Edits to a nanobody designed against an IDEAL domain-containing protein

The target was an IDEAL domain-containing protein from unclassified Planomicrobium, with the sequence: MKEEGAMRSWAEELELENQLYTSQLNHFERNRAELNLKKLILTEIMVSHRDDSTYNSETFKAHFRLDQIAAKLKHLQSEEQVKMEEELLQKLYYNTLVLDRIKTISR

The starting nanobody, numbered sequentially rather than by an antibody scheme, was: QVQLVESGGGLVQAGGSLRLSCAASGFSVRYSLMYWYRQAPGKEREWVAAIFTALGIIEYADSVKGRFTISRDNAKNTVYLQMNSLKPEDTAVYYCYVHQSGSYWGQGTQVTVSA

Co-folded model of the target and the binder:
């Protein structure tokens, strides 16, 4: 009884941690997807208007801050970012293994 | 609201193949440790396979290694179990399972392998 209550409390803590880890991972995934799409759209417009005398690509890039988009995307794809996300995934995986065992015992 | 729905079971001759599906809702399979279990008549439920997609972790029970393949389609939020070289011993109800703020089981899908 006391041990079951303590394990239920620990399970709740691990579940909250996993909600946080999942939220962080989803945020990175959505951010990469959004930045990739912005980059794609902007570069396609630049290509399709390259022969338009009323179009200035440097002004267009500056207006939408394409260099900042590219730099942020490069950071989100860096080895450091990948390693950090893998550490979150590992913590999420380990917590899940423990949660499965606790739920089996608490039955 | 977490739900798991298995499908793809049926009757098949020994040596045949089936592909089971587990459609998930209420959570993302991408960041979840997903399992297949099975329960033969008169036996306890036994683990078959597990997948944690984001780390590429895939594990199988010894009895199915080389014959079964677990996979997923994140866009469809679905996990699969490809069962090849089926044996009468594989006859069971197959269940998909996840831990997500609780333990969730699907309703199961019957697989029957005739000699």
């Amino acid at each position: 009884m006391k041990e079951e209550g303590a394990m239920r409390s620990w399970a709740e803590e691990l579940e909250l941690e996993n909600q946080l880890y999942t939220s962080q991972l989803n945020h990175f995934e959505r951010n990469r997807a959004e930045l990739n799409l912005k980059k794609l759209i902007l570069t396609e417009i630049m290509v399709s208007h390259r022969d338009d005398s009323t179009y200035n690509s440097e002004t267009f890039k500056a207006h939408f801050r394409l260099d900042q988009i590219a730099a942020k995307l490069k950071h989100l794809q860096s080895e450091e970012q990948v390693k950090m996300e893998e550490e979150l995934l590992q913590k999420l995986y380990y917590n899940t293994l423990v949660l499965d065992r606790i739920k089996t015992i608490s039955r | 609201q977490v739900q798991l729905v298995e499908s793809g079971g049926g009757l098949v001759q020994a040596g045949g193949s089936l592909r089971l599906s587990c459609a998930a809702s209420g959570f993302s399979v991408r960041y979840s440790l997903m399992y297949w279990y099975r329960q033969a008549p008169g036996k306890e439920r036994e683990w078959v396979a597990a997948i944690f997609t984001a780390l590429g972790i895939i594990e199988y029970a010894d009895s199915v290694k080389g014959r079964f393949t677990i996979s997923r389609d994140n866009a469809k939020n679905t996990v699969y179990l490809q069962m090849n070289s089926l044996k009468p011993e594989d006859t069971a109800v197959y269940y998909c399972y996840v831990h997500q703020s609780g333990s969730y089981w699907g309703q199961g899908t019957q697989v029957t392998v005739s000699a």

Nothing was assayed, and all structures and effects on binding were predicted by a model.

The first variant combined Tyr35Asn in CDR1 with Ala54Gly in CDR2. Neither original residue had assignable contacts, because the starting design could not be placed reliably on the target. With these edits, the target was predicted to be engaged better than by the starting design. Asn35 made no stable contact and Gly54 only grazed target Leu89, so their contacts did not explain the gain. This variant became the template, the design on which further edits were made.

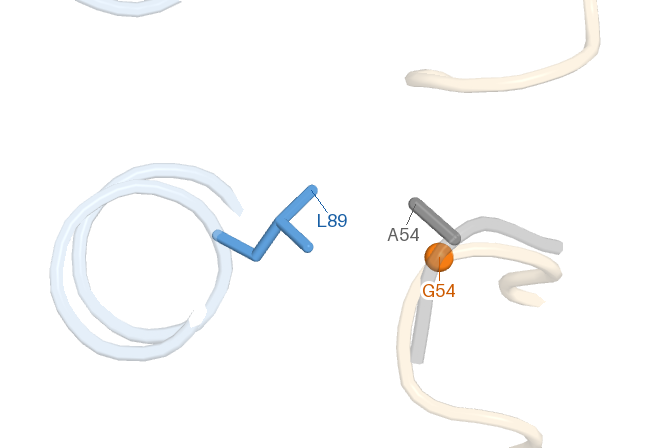
Ala54Gly beside target Leu89, with the old side chain in gray, the new residue in orange and the target in blue. Only one of the repeated predictions is pictured each time, with dashes for its possible hydrogen bonds; some don't hold up in repeat predictions, and the text doesn't count them.

Leu55Tyr replaced a CDR2 leucine that rested against target Leu89, Gln90 and Tyr93. With this edit in place, the binder was expected to bind far worse, and the template was kept. No reliable binding mode remained. The patch probably suited a compact aliphatic side chain and could not accommodate a larger, rigid ring.

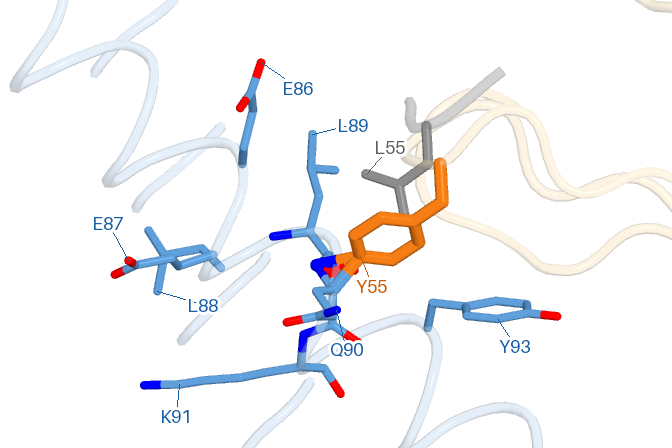
Leu55Tyr among target residues including Glu86, Leu89, Gln90 and Tyr93.

Asn35Tyr was paired with His99Gln in CDR3. Asn35 had no stable contact, whereas His99 hydrogen-bonded to target Glu15 and lay against target Leu99 and Lys103. The variant showed reduced predicted binding and was set aside. It could not be placed with confidence, and the effects of the two edits could not be separated.

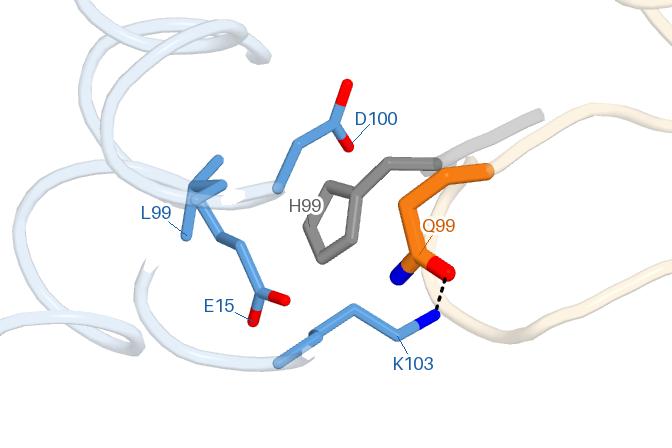
His99Gln with target Glu15, Leu99, Asp100 and Lys103.

Tyr31His in CDR1 came with Thr53Ala in CDR2. Tyr31 had touched target Leu25 and Leu89, and Thr53 had no consistent partner. Carrying both edits, the binder was predicted to bind better than the template, which it replaced. His31 kept the tyrosine's contacts, packed against target Glu29 and hydrogen-bonded to target Asn26 and Glu29, while Ala53 stayed out of contact. A small polar ring may have suited this border between hydrophobic and polar surface, although neither edit was tested alone.

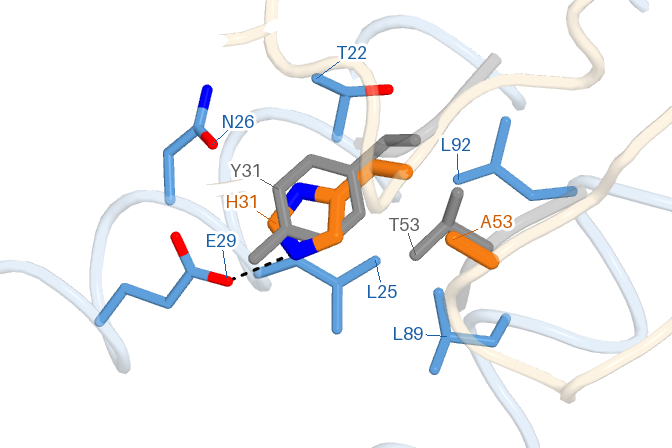
Tyr31His and Thr53Ala with target residues including Leu25, Asn26, Glu29 and Leu89.

Asn35Tyr and His99Gln were then combined with Ile58Thr in CDR2. Of the old residues, only His99 had steady contacts, with target Glu15 and Leu99. In predicted binding, these edits made the binder superior to the template, and all were carried forward. Tyr35 hydrogen-bonded to target Asp100, Gln99 lay against target Asp100 and Lys103, and the backbone of binder Gln100 hydrogen-bonded to that lysine. Binder His31 exchanged its bond to target Asn26 for packing against target Leu92, and binder Leu33 and Leu55 left target Tyr93. Because the edits at 35 and 99 had earlier been unfavorable together, their effect apparently depended on Thr58, on the changes at 31 and 53, or on both.

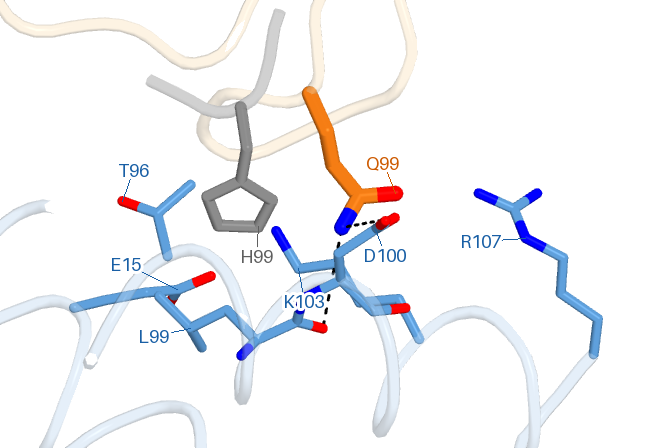
His99Gln with target residues including Glu15, Leu99, Asp100 and Lys103.

Arg30Asn in CDR1 was paired with Gly102Leu in CDR3. Arg30 had formed a salt bridge with target Glu29, and Gly102 had no stable contact. With these edits, the modelled target was engaged less well than by the template, which was retained. Asn30 only brushed target Glu29 and Leu89, Leu102 found no partner, and binder Ser103 lost a hydrogen bond to target Arg107. Removal of a long, positive side chain from an acidic patch was a plausible cause.

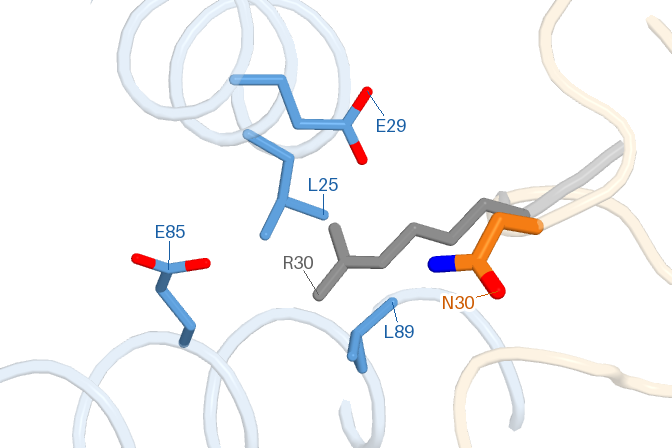
Arg30Asn with target Leu25, Glu29, Glu85 and Leu89.

Phe52Arg in CDR2 was combined with Gln100Thr and Gly102Lys in CDR3. Phe52 had sat against target Leu89, Leu92 and Tyr93, Gln100 had bonded to target Lys103 through its backbone, and Gly102 had no partner. The resulting binder was expected to bind far worse and was discarded. No dependable complex emerged. Placing a charge on a hydrophobic patch was the likeliest problem, though the CDR3 edits may have contributed.

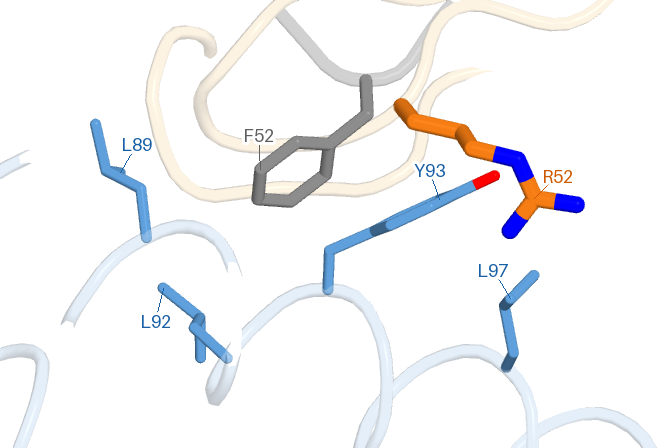
Phe52Arg, overlaid on the template's pose, with target Leu89, Leu92, Tyr93 and Leu97.

Arg30His and Phe52Ala altered the salt-bridge partner of target Glu29 and the ring lying on target Leu89, Leu92 and Tyr93. The variant showed greatly reduced predicted binding, and the template stood. Its position on the target was uncertain. Histidine is shorter than arginine and mostly neutral, and alanine covers little hydrophobic surface, so either edit could have removed an anchor.

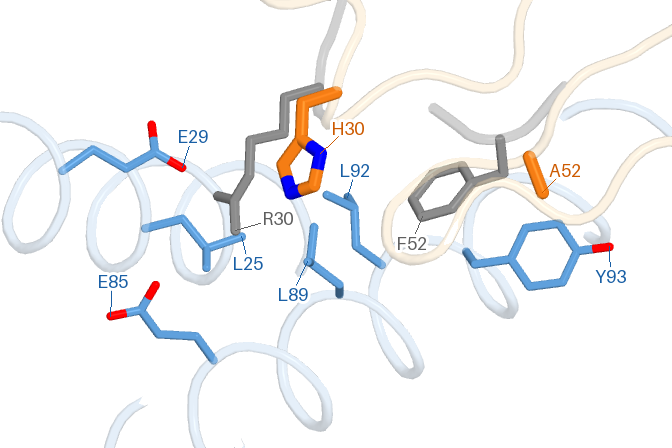
Phe52Ala and Arg30His, overlaid on the template's pose, with target residues including Glu29, Leu89, Leu92 and Tyr93.

Ser101Thr changed a CDR3 residue with no stable contact. Carrying it, the binder was predicted to bind much like the template, which was kept. Thr101 only grazed target Lys103, so the added methyl group probably buried too little surface to matter.

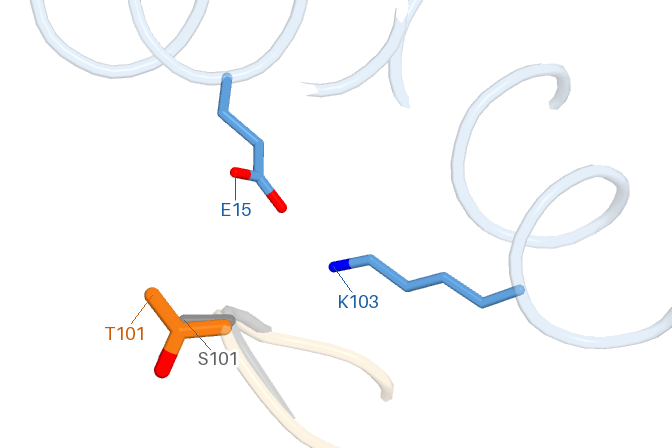
Ser101Thr with target Glu15 and Lys103.

His31Tyr and Ala53Thr were introduced with Gln99Arg. His31 had touched target Thr22, Leu25 and Leu92 and hydrogen-bonded to target Glu29; Ala53 had no partner, and Gln99 lay against target Asp100 and Lys103. In computed binding, the edits made the binder inferior to the template, and none was kept. Tyr31 added packing against target Leu89 but lacked the Glu29 bond, and binder Ser103 lost its bond to target Arg107. These losses may have outweighed a new salt bridge between Arg99 and target Asp100.

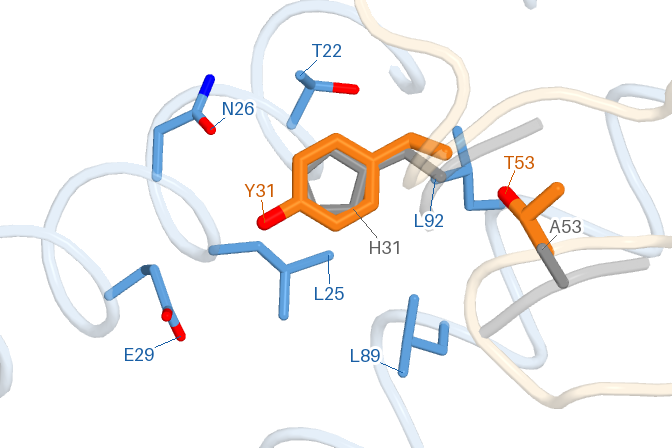
His31Tyr and Ala53Thr with target residues including Thr22, Leu25, Glu29 and Leu92.

Gln99Lys alone replaced the glutamine lying against target Asp100 and Lys103. With it in place, the target was predicted to be engaged better, and the variant became the template. The contacts did not explain this result. Lys99 lay near the like charge of target Arg107, binder Arg30 came close to target Arg32, and binder Gln100 and Ser103 lost their hydrogen bonds to the target.

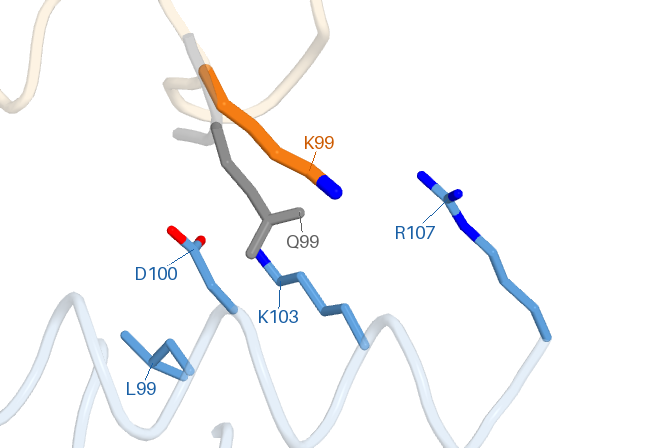
Gln99Lys with target Leu99, Asp100, Lys103 and Arg107.

Ser28Tyr in CDR1 was paired with Phe52Gln. Ser28 had brushed target Glu29, and Phe52 had covered target Leu89, Leu92 and Tyr93. With both edits, the binder was expected to bind worse, and the template was retained. Tyr28 packed against target Asn26 and Glu29, but Gln52 reached only Tyr93, and binder His31 rearranged its contacts, losing its bond to Glu29. Loss of hydrophobic contact with the target leucines probably cost more than the tyrosine added.

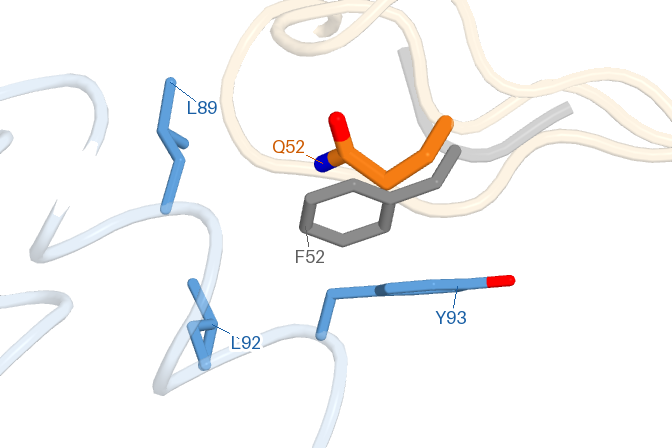
Phe52Gln with target Leu89, Leu92 and Tyr93.

Arg30Lys came with Leu55Ile. Arg30 had formed salt bridges with target Glu29 and Glu85, and Leu55 had rested on target Glu86, Leu89 and Gln90. The variant showed sharply reduced predicted binding and was dropped. It had no well-defined binding mode, although charge and hydrophobicity were conserved. This suggested that shape mattered at one or both sites, since lysine lacks the broad guanidinium group of arginine and isoleucine branches closer to the backbone than leucine.

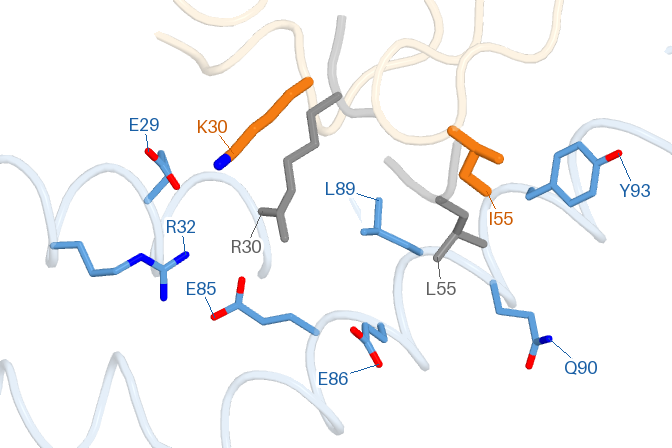
Leu55Ile and Arg30Lys with target residues including Glu29, Glu85, Glu86, Leu89 and Gln90.

Ser28Thr and Ser101Tyr replaced a serine that grazed target Glu29 and another with no steady partner. Carrying them, the binder was predicted to bind better than the template and took its place. Thr28 lightly touched target Asn26 and Glu29, and Tyr101 made no stable contact. Elsewhere, binder His31 packed against target Glu29, binder Gln100 met target Thr96, and binder Lys99 hydrogen-bonded to target Thr104 and was no longer near target Arg107. The benefit may therefore have been indirect, arising from how the loops settled.

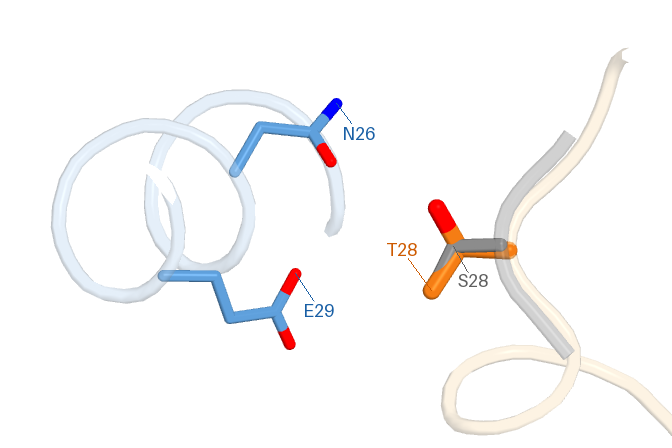
Ser28Thr with target Asn26 and Glu29.

His31Tyr was paired with Leu55Phe. His31 had contacted target Thr22, Leu25, Glu29 and Leu92, and Leu55 had contacted target Glu86, Leu89 and Gln90. In modelled binding, the pair made the binder far inferior to the template and was not kept. Tyr31 hydrogen-bonded to target Asn26 instead of Glu29, Phe55 traded Glu86 for target Tyr93, and binder Arg30 lost its salt bridge to target Glu85. The larger rings may have displaced the loops from these acidic residues, and a new salt bridge from binder Lys99 to target Asp100 did not compensate.

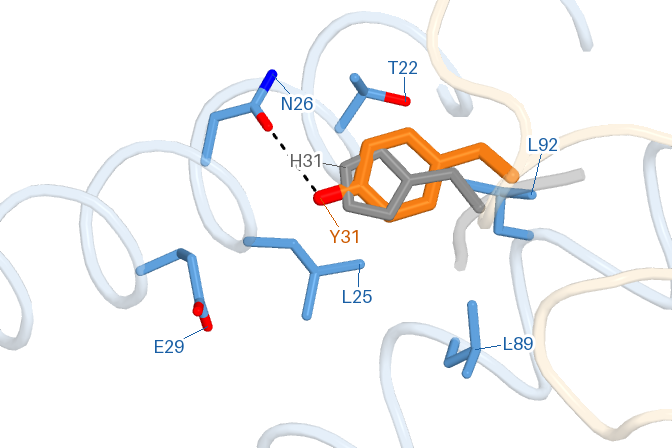
His31Tyr with target residues including Leu25, Asn26, Glu29 and Leu89.

His31Tyr was also combined with Lys99Phe and Gln100Arg. His31 had hydrogen-bonded to target Glu29, Lys99 had engaged target Asp100, Lys103 and Thr104, and Gln100 had touched target Thr96. With these edits, the target was predicted to be engaged far less well than by the template, which was retained. Tyr31 again bonded to target Asn26 instead, and binder Arg30 again lost target Glu85. Phe99 lay against target Leu99 and Lys103 without hydrogen bonds, and Arg100 had no stable contact. The lost polar interactions probably outweighed new contacts between binder Tyr101 and target Glu15 and Gln19.

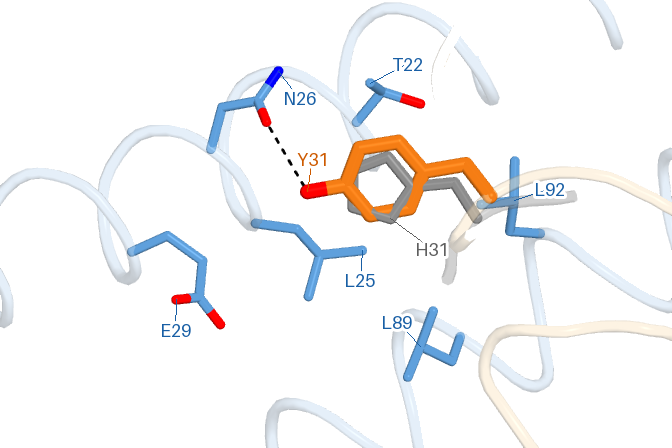
His31Tyr with target Thr22, Leu25, Asn26, Glu29, Leu89 and Leu92.

The best design overall differed from the start by Ser28Thr, Tyr31His, Thr53Ala, Ala54Gly, Ile58Thr, His99Lys and Ser101Tyr. It had a confidently modelled interface and was predicted to bind far better than the starting nanobody.

Its sequence was: QVQLVESGGGLVQAGGSLRLSCAASGFTVRHSLMYWYRQAPGKEREWVAAIFAGLGITEYADSVKGRFTISRDNAKNTVYLQMNSLKPEDTAVYYCYVKQYGSYWGQGTQVTVSA

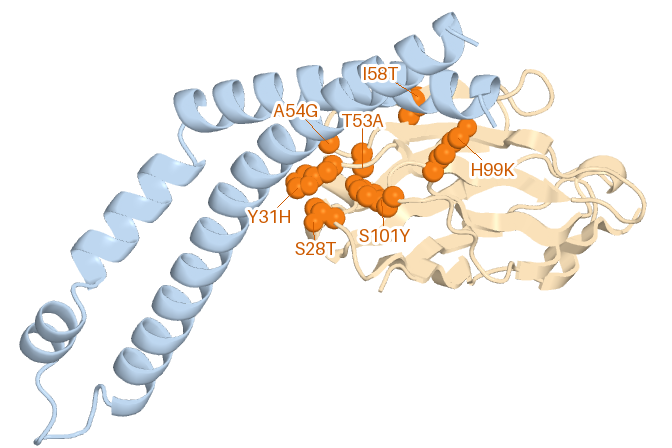
The final complex, with the target in pale blue, the binder in pale orange and side chains that differ from the start as orange spheres.

Taken together, the predictions favored a binder that covered the target's hydrophobic helical patch at Leu89, Leu92 and Tyr93, using phenylalanine at binder position 52, leucine at 55 and the untested isoleucine at 57. Beside this patch they favored arginine at 30, bridging target Glu29 and Glu85, and histidine at 31, which both packed and hydrogen-bonded to Glu29. Farther along the helix, binder Leu33 and Gln100 rested on target Thr96, binder Tyr35 bonded to target Asp100, and binder Lys99 bonded to target Thr104 and the Asp100 backbone.

Single edits supported leucine over tyrosine at binder position 55 and lysine over glutamine at 99; the other preferences were inferred from combined edits. On that basis, the predictions disfavored small, polar or charged residues at 52, aromatic rings and possibly isoleucine at 55, tyrosine at 31, and replacement of Arg30. An added contact or salt bridge elsewhere did not restore predicted binding when these central interactions were disturbed.